Student: The target is an iron-only hydrogenase system regulator from Bacteroidota.

Target sequence: MKEIRILGLLIIDRIKEAGQTQRLLTDNAAIIRSRLGFHEVTEATCSRTGVILLQLTGSSDQQDLLEASLRALRGVEVQRMRFEL

Starting binder: GRILLIKFASREDARLAEKIGRKLGIRPLAVNEKLNEVFFFIEGSADKVLEEVEKRGPSIVYWIEMRPEDAEELLREARQ

Co-folded model of the target and the binder:
């Protein structure tokens, strides 16, 4: 059974947390089809809270491992959206 | 590499961001002036490009990092 998994990441301080989150995403780039980020327009230069959406691919085991690794990061909250095909 | 699409708050910001990219050696592939979007081809970290553009003035609304094949239709539309 094929599924589409999207992870929502809330990053409390996107400037401070960029290094550890980016390293994890870079290490798993092969299973990240797309990455979408949003900024607060009225406070873009001062805003540190960020939201990232990840469209995943690859095997369920690869996706599970990445999701678990992200949930272990400090300052990052993770929510899953799942569609069955 | 990958495609980095950045949506800006204004047309002027998008045009400035295109110029910033060229000066930094980051190849701009297209500008969608109707939507205030710039498409860059990137070899490295999207986060570094976003940081460099944002600190030089342009206000970023959102950005999308995607595989080149996923950007083909968007690039075609931007170039019309």
């Amino acid at each position: 059974m094929k599924e589409i998994r999207i992870l929502g990441l809330l990053i409390i301080d996107r400037i401070k947390e960029a290094g550890q989150t980016q390293r994890l995403l870079t290490d798993n780039a092969a299973i990240i089809r797309s990455r979408l980020g949003f900024h607060e327009v009225t406070e873009a230069t001062c805003s540190r809270t960020g939201v990232i959406l990840l469209q995943l691919t690859g095997s369920s085991d690869q996706q599970d491992l990445l999701e678990a690794s992200l949930r272990a990061l400090r300052g990052v909250e993770v929510q899953r959206m799942r569609f069955e095909l | 590499g990958r495609i980095l699409l950045i949506k800006f708050a204004s047309r002027e910001d998008a045009r400035l961001a295109e110029k910033i990219g060229r000066k930094l050696g980051i190849r701009p592939l297209a500008v969608n002036e109707k939507l205030n979007e710039v498409f860059f081809f990137i070899e490295g970290s999207a986060d570094k490009v976003l940081e460099e553009v944002e600190k030089r003035g342009p206000s970023i609304v959102y950005w999308i990092e995607m595989r080149p094949e996923d950007a083909e239709e968007l690039l075609r539309e931007a170039r019309q």

Tutor: All structures and binding effects here are predicted by computation, not measured in a laboratory.

Student: What does Ile64Trp + Glu65Tyr do to the binder?

Tutor: It ranks about the same, so the starting design remains the parent, the one we build on. Both positions lie in strand 4. Trp64 rests against target Leu36 as isoleucine does. Tyr65 keeps the backbone hydrogen bond with target Arg35 but trades a salt bridge for packing against it.

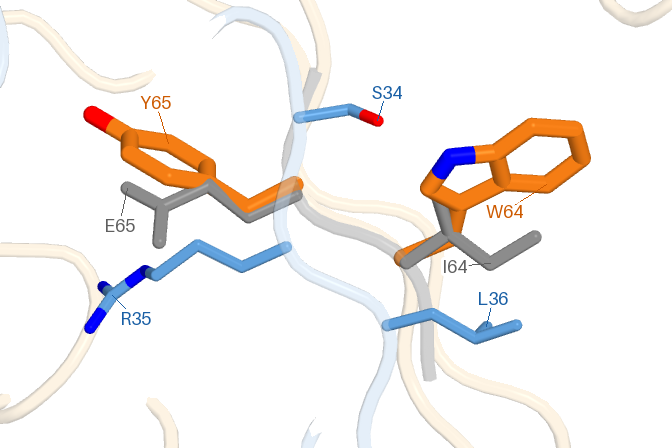
Ile64Trp + Glu65Tyr near target Arg35 and Leu36, with old side chains gray, new ones orange and target residues blue. Throughout, dashed lines are the polar contacts of just the one model drawn; only those that persist from model to model count as bonds in the text.

Student: And Leu5Met + Trp63Tyr?

Tutor: This ranks better and becomes the parent. In strand 4, Tyr63 keeps tryptophan's packing on target Arg35 and Gly37 and its backbone bond to Gly37, but leaves His39 and hydrogen-bonds to Arg35. Binder Tyr62 also gains contact with target Leu36. Position 5, in strand 1, makes no lasting target contact either way, so tyrosine is the likelier cause, though it is not tested alone.

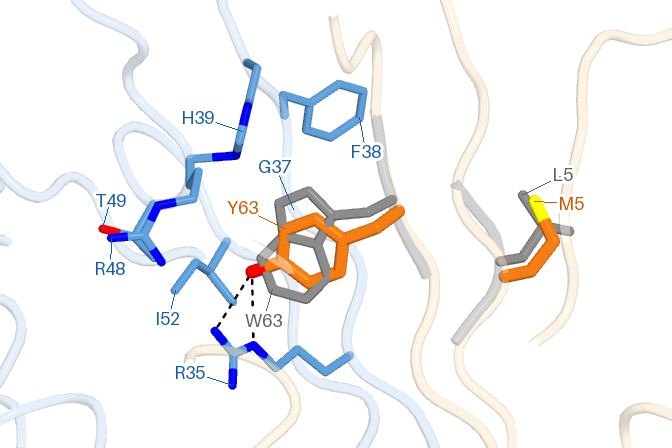
Leu5Met + Trp63Tyr, with target Arg35, Gly37 and His39.

Student: What about Tyr63Thr + Arg67Tyr?

Tutor: It is predicted to bind far worse, with no reliable placement on the target. Threonine may be too small to cover target Arg35 and Gly37, but loop residue 67, beside target Arg33, changes too.

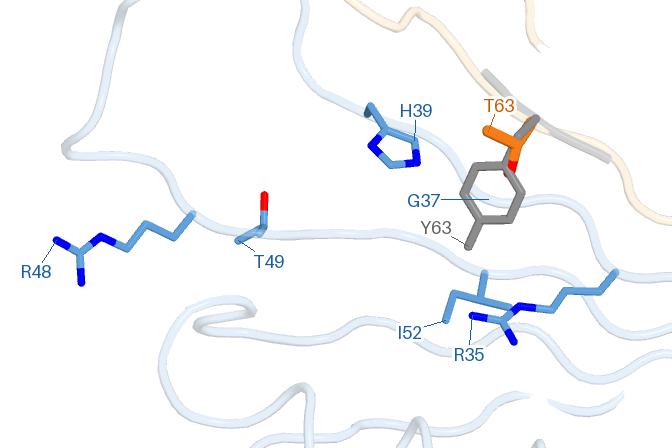
Tyr63Thr near target Arg35, Gly37 and His39.

Student: How does Ala46Ile + Glu65Ser + Arg67Leu fare?

Tutor: It is predicted to boost binding, and all three carry forward. Ile46, in helix 2, reaches target Arg35, which alanine does not, while Ser65 gives up the salt bridge to that arginine but keeps the backbone bond. Leu67 still lies against target Arg33, plausibly relieving repulsion between two arginines. Binder Arg2 and Glu51 also gain hydrogen bonds, to the target's Ala29 backbone and Gln22 respectively.

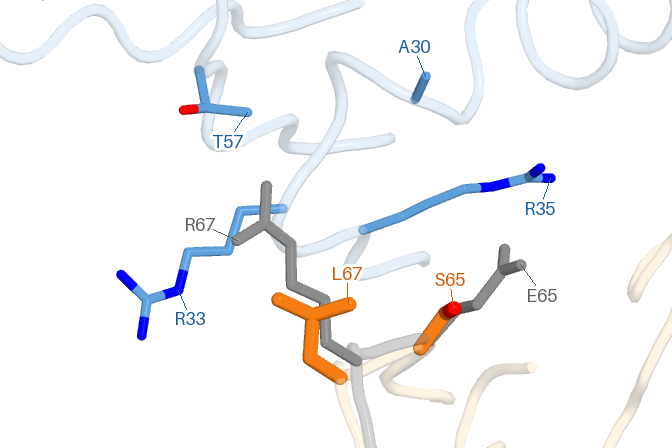
Glu65Ser + Arg67Leu near target Arg33 and Arg35.

Student: What follows from Ile46Phe + Glu54Trp?

Tutor: The design ranks far worse. Phe46 only grazes target Arg35. Trp54, also in helix 2, keeps contact with target His39 but cannot form glutamate's salt bridge to target Arg14. Binder Asp47 loses its bridge to target Arg35 too, so the bulky rings may disturb how the helix sits.

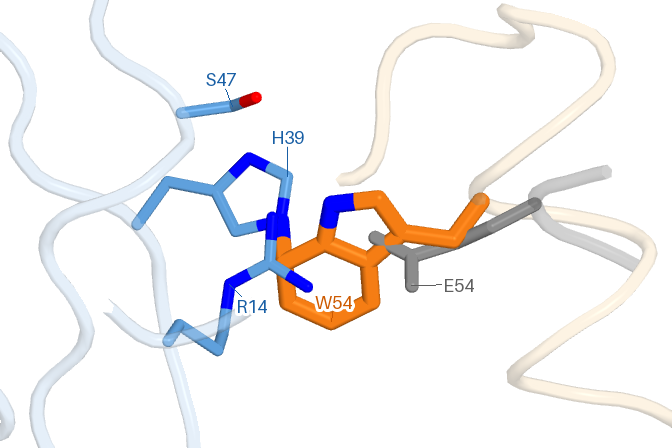
Glu54Trp near target Arg14 and His39.

Student: And Ser45Gly + Glu54Leu + Ile60Phe?

Tutor: By the model, it is much less likely to bind. The two loop positions change little: 45 still brushes target Thr26, and 60 still meets target His39. Leu54, however, loses both Arg14 and His39 on the target, again suggesting that the glutamate matters.

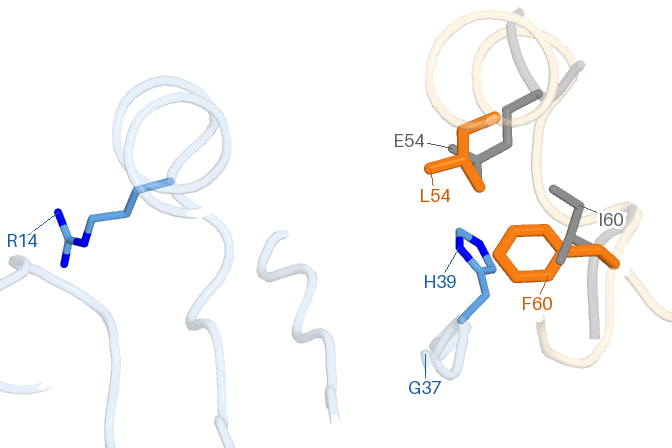
Glu54Leu + Ile60Phe near target Arg14 and His39.

Student: What does Asp47Leu + Tyr63Asn do?

Tutor: It is predicted to impair binding severely. Leu47, in helix 2, touches target Gln22, Leu25 and Arg35 but forfeits the salt bridge. Asn63 hydrogen-bonds to target Arg35, Gly37 and His39, yet lacks the ring's packing. The new contacts apparently cannot replace the old.

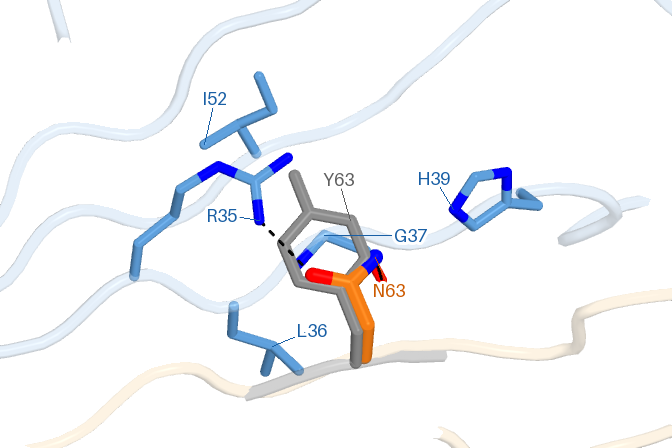
Tyr63Asn near target Arg35, Gly37 and His39.

Student: How about Asp47Ser + Glu54Met + Tyr62Leu?

Tutor: That step ranks far worse and yields no trustworthy complex. It removes the acids facing target Arg35 and Arg14, along with the strand 4 ring lying against target Leu36 and Phe38. Any of these losses could be responsible.

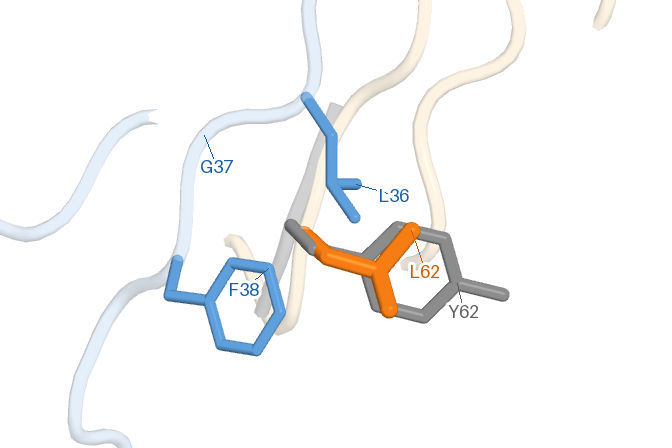
Tyr62Leu near target Leu36 and Phe38.

Student: And Leu29Ala + Asp47Glu?

Tutor: It is predicted to bind much worse. Glu47 keeps aspartate's contacts with target Gln22 and Arg35, and position 29, in strand 2, has no lasting target contact before or after. Binder Glu51 loses its hydrogen bond to target Gln22, but the contacts hardly explain so large a drop.

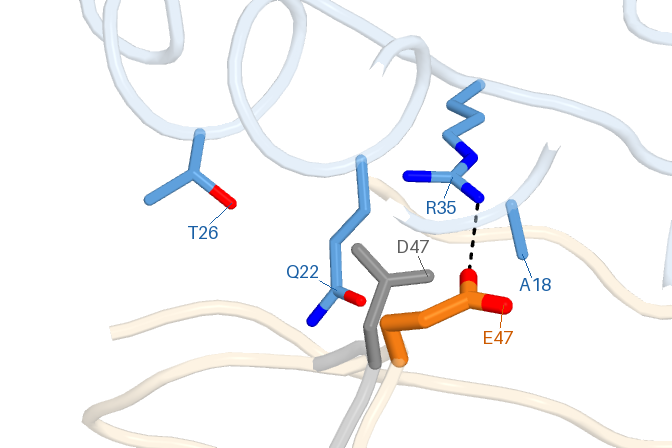
Asp47Glu near target Gln22 and Arg35.

Student: What happens with Tyr63Arg + Met66Trp?

Tutor: The pair ranks far worse, leaving the binding geometry uncertain. Arg63 would put a positive charge beside target Arg35. Trp66 adds bulk to strand 4 where methionine only skims target Arg33, and may contribute.

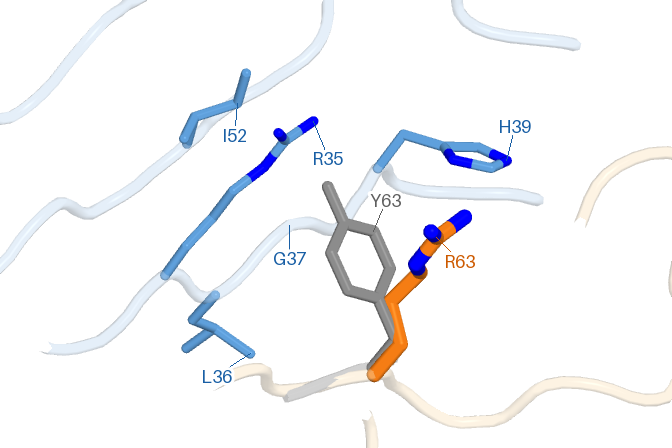
Tyr63Arg near target Arg35, Leu36 and Gly37.

Student: And Glu51Arg + Ile60Arg?

Tutor: Predicted binding is essentially unchanged, so the parent stays. Arg51, in helix 2, still hydrogen-bonds to target Gln22 despite the reversed charge. Arg60 leaves target His39 and approaches the like-charged target Arg14, with no evident net cost.

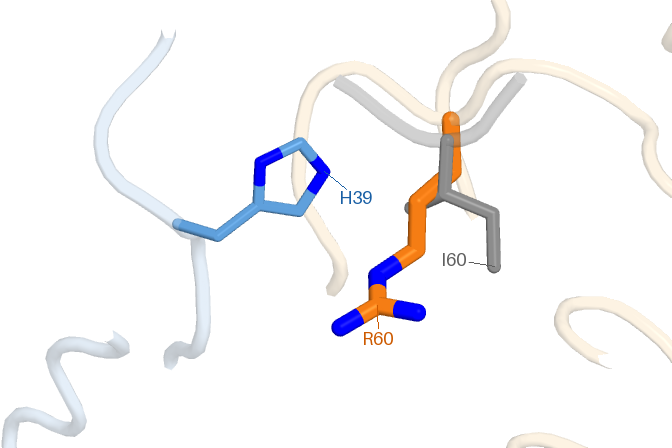
Ile60Arg near target His39.

Student: What about Tyr63Leu + Leu67Arg?

Tutor: This is predicted to diminish binding sharply, and no dependable arrangement emerges. Earlier parents accommodate Arg67 beside target Arg33, so suspicion falls mainly on Leu63, which is hydrophobic but lacks a flat ring and a hydrogen-bonding side chain.

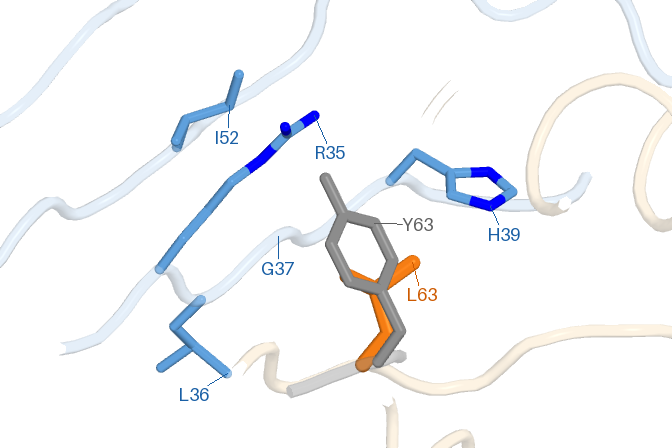
Tyr63Leu near target Arg35, Leu36 and Gly37.

Student: How does Arg2Thr + Tyr62Ile compare?

Tutor: It ranks far worse, and the binder cannot be placed with confidence. In the parent, Arg2 reaches from strand 1 to the backbone of target Ala29, Ile32 and Arg33. Threonine is probably too short for those hydrogen bonds, and Ile62 may fit target Leu36 and Phe38 less well than tyrosine.

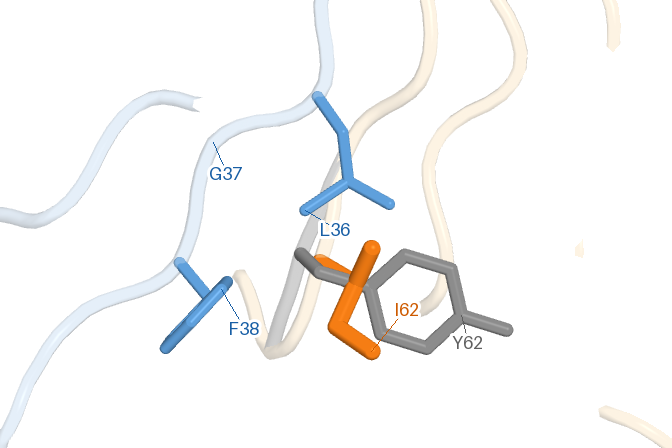
Tyr62Ile near target Leu36 and Phe38.

Student: And Asp47Glu + Glu51Trp + Tyr63Arg?

Tutor: The model finds it far less likely to bind and offers no credible placement. The mutations alter residues facing target Gln22 and Arg35. Two also appear in earlier steps that rank far worse, but none is isolated.

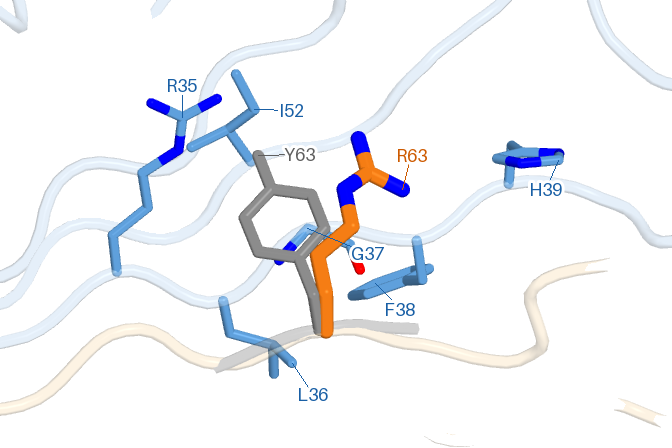
Tyr63Arg near target Arg35, Gly37 and Phe38.

Student: What does Ile46Val + Asp47Asn + Tyr62Trp give?

Tutor: A design predicted to bind far worse. The shorter Val46 loses target Arg35, and Trp62 keeps target Phe38 but not Leu36. Asn47 hydrogen-bonds to target Gln22, Thr26 and Arg35, yet a neutral amide may be a poor substitute for the salt bridge.

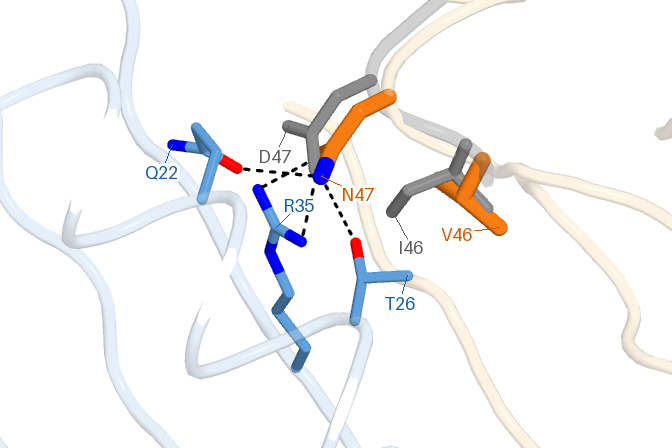
Ile46Val + Asp47Asn near target Gln22, Thr26 and Arg35.

Student: And Glu51Asp + Ser65Thr?

Tutor: It ranks worse. Thr65 adds a hydrogen bond to the backbone of target Arg35, but the shorter Asp51 scarcely reaches target Gln22. Bonds from binder Arg2 to target Arg33 and binder Glu54 to target His39 also disappear, perhaps outweighing the gain.

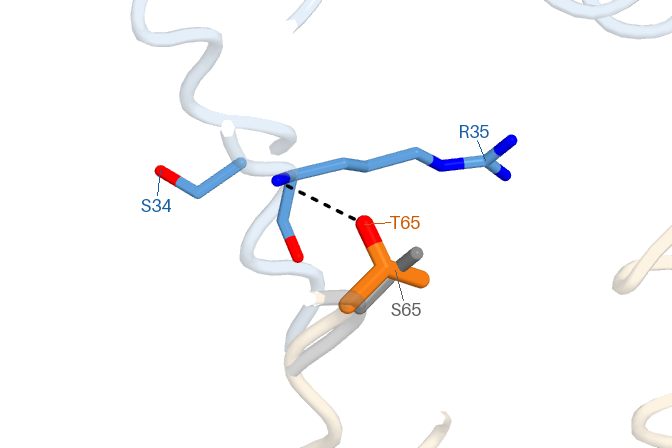
Ser65Thr near target Ser34 and Arg35.

Student: What about Ala9Leu + Ser10Thr?

Tutor: This step is predicted to improve binding and gives the new parent. Neither original loop residue holds a steady target contact. Leu9 now nestles against target Thr42 and Glu43, while Thr10 just grazes Glu43, and binder Val61 meets target Val41. The added packing plausibly outweighs two losses: binder Glu54's bond to target His39 and binder Tyr62's contact with target Leu36.

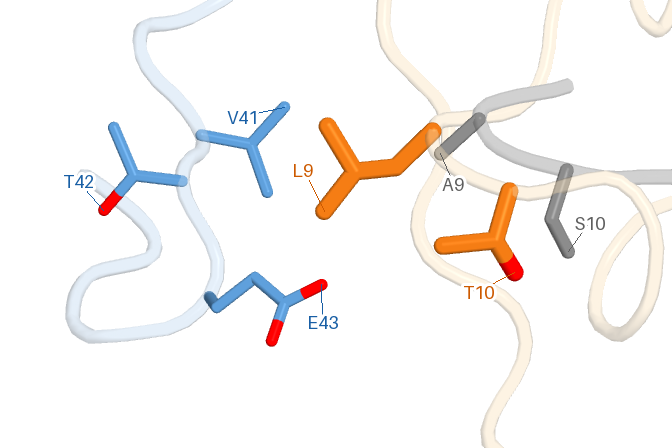
Ala9Leu + Ser10Thr near target Val41, Thr42 and Glu43.

Student: And Tyr63Met + Ile64Glu?

Tutor: It ranks far worse, with no convincing bound structure. Methionine removes the ring spanning target Arg35 to Gly37, and Glu64 would set a charge against hydrophobic target Leu36. Either could hurt.

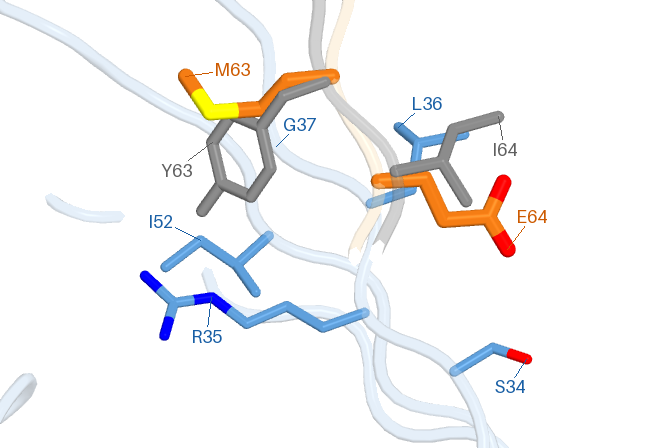
Tyr63Met + Ile64Glu, laid onto the parent's pose, near target Arg35, Leu36 and Gly37.

Student: How does Glu51Asn + Ser59Arg fare?

Tutor: It is predicted to bind better, and both mutations are kept. Asn51 preserves the hydrogen bond to target Gln22. In the loop before strand 4, Ser59 only brushes target Val41, whereas Arg59 lies against it and forms a salt bridge with target Glu43. That is the likelier source of the gain, though the two change together.

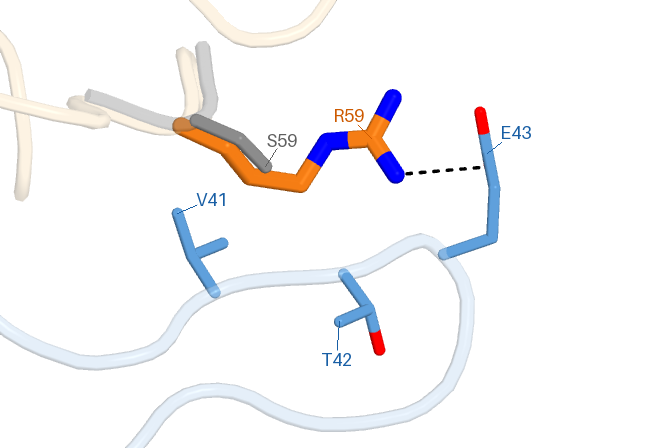
Ser59Arg near target Val41 and Glu43.

Student: Which design is best overall?

Tutor: The one from that step, which ranks far better than the start: GRILMIKFLTREDARLAEKIGRKLGIRPLAVNEKLNEVFFFIEGSIDKVLNEVEKRGPRIVYYISMLPEDAEELLREARQ

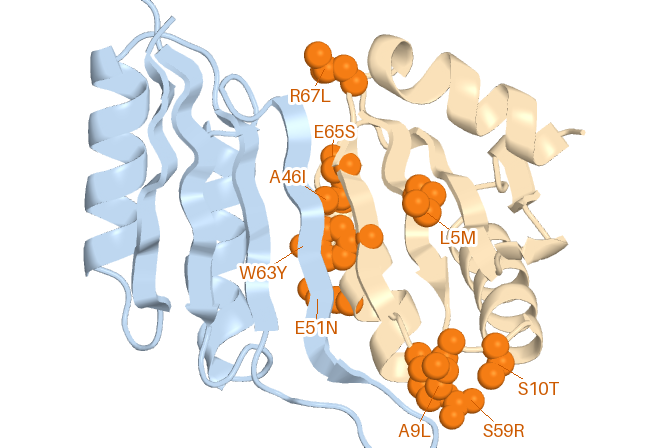
The final complex, with the target pale blue, the binder pale orange and side chains that differ from the start as orange spheres.

Student: So what does this target want from a binder?

Tutor: The predictions favor a strand that pairs with the target's backbone at Gly37 and Arg35, through binder positions 63 and 65. Position 63 suits an aromatic ring, with tyrosine in the best designs, flanked by Tyr62 on target Phe38 and hydrophobic Ile64 on target Leu36. From helix 2, they favor Ile46 and Asp47 against target Arg35, Glu54 against target Arg14, and a polar residue at 51 that reaches target Gln22.

At the edges, they favor Arg2 bonding to the target's backbone, Leu67 and Asp70 beside target Arg33, and Leu9 and Arg59 on the target's Val41 to Glu43 stretch. Because mutations come in groups, each preference is an inference. Still, the predictions argue against dropping the ring at 62 or 63, neutralizing 47 or 54, or shortening Arg2.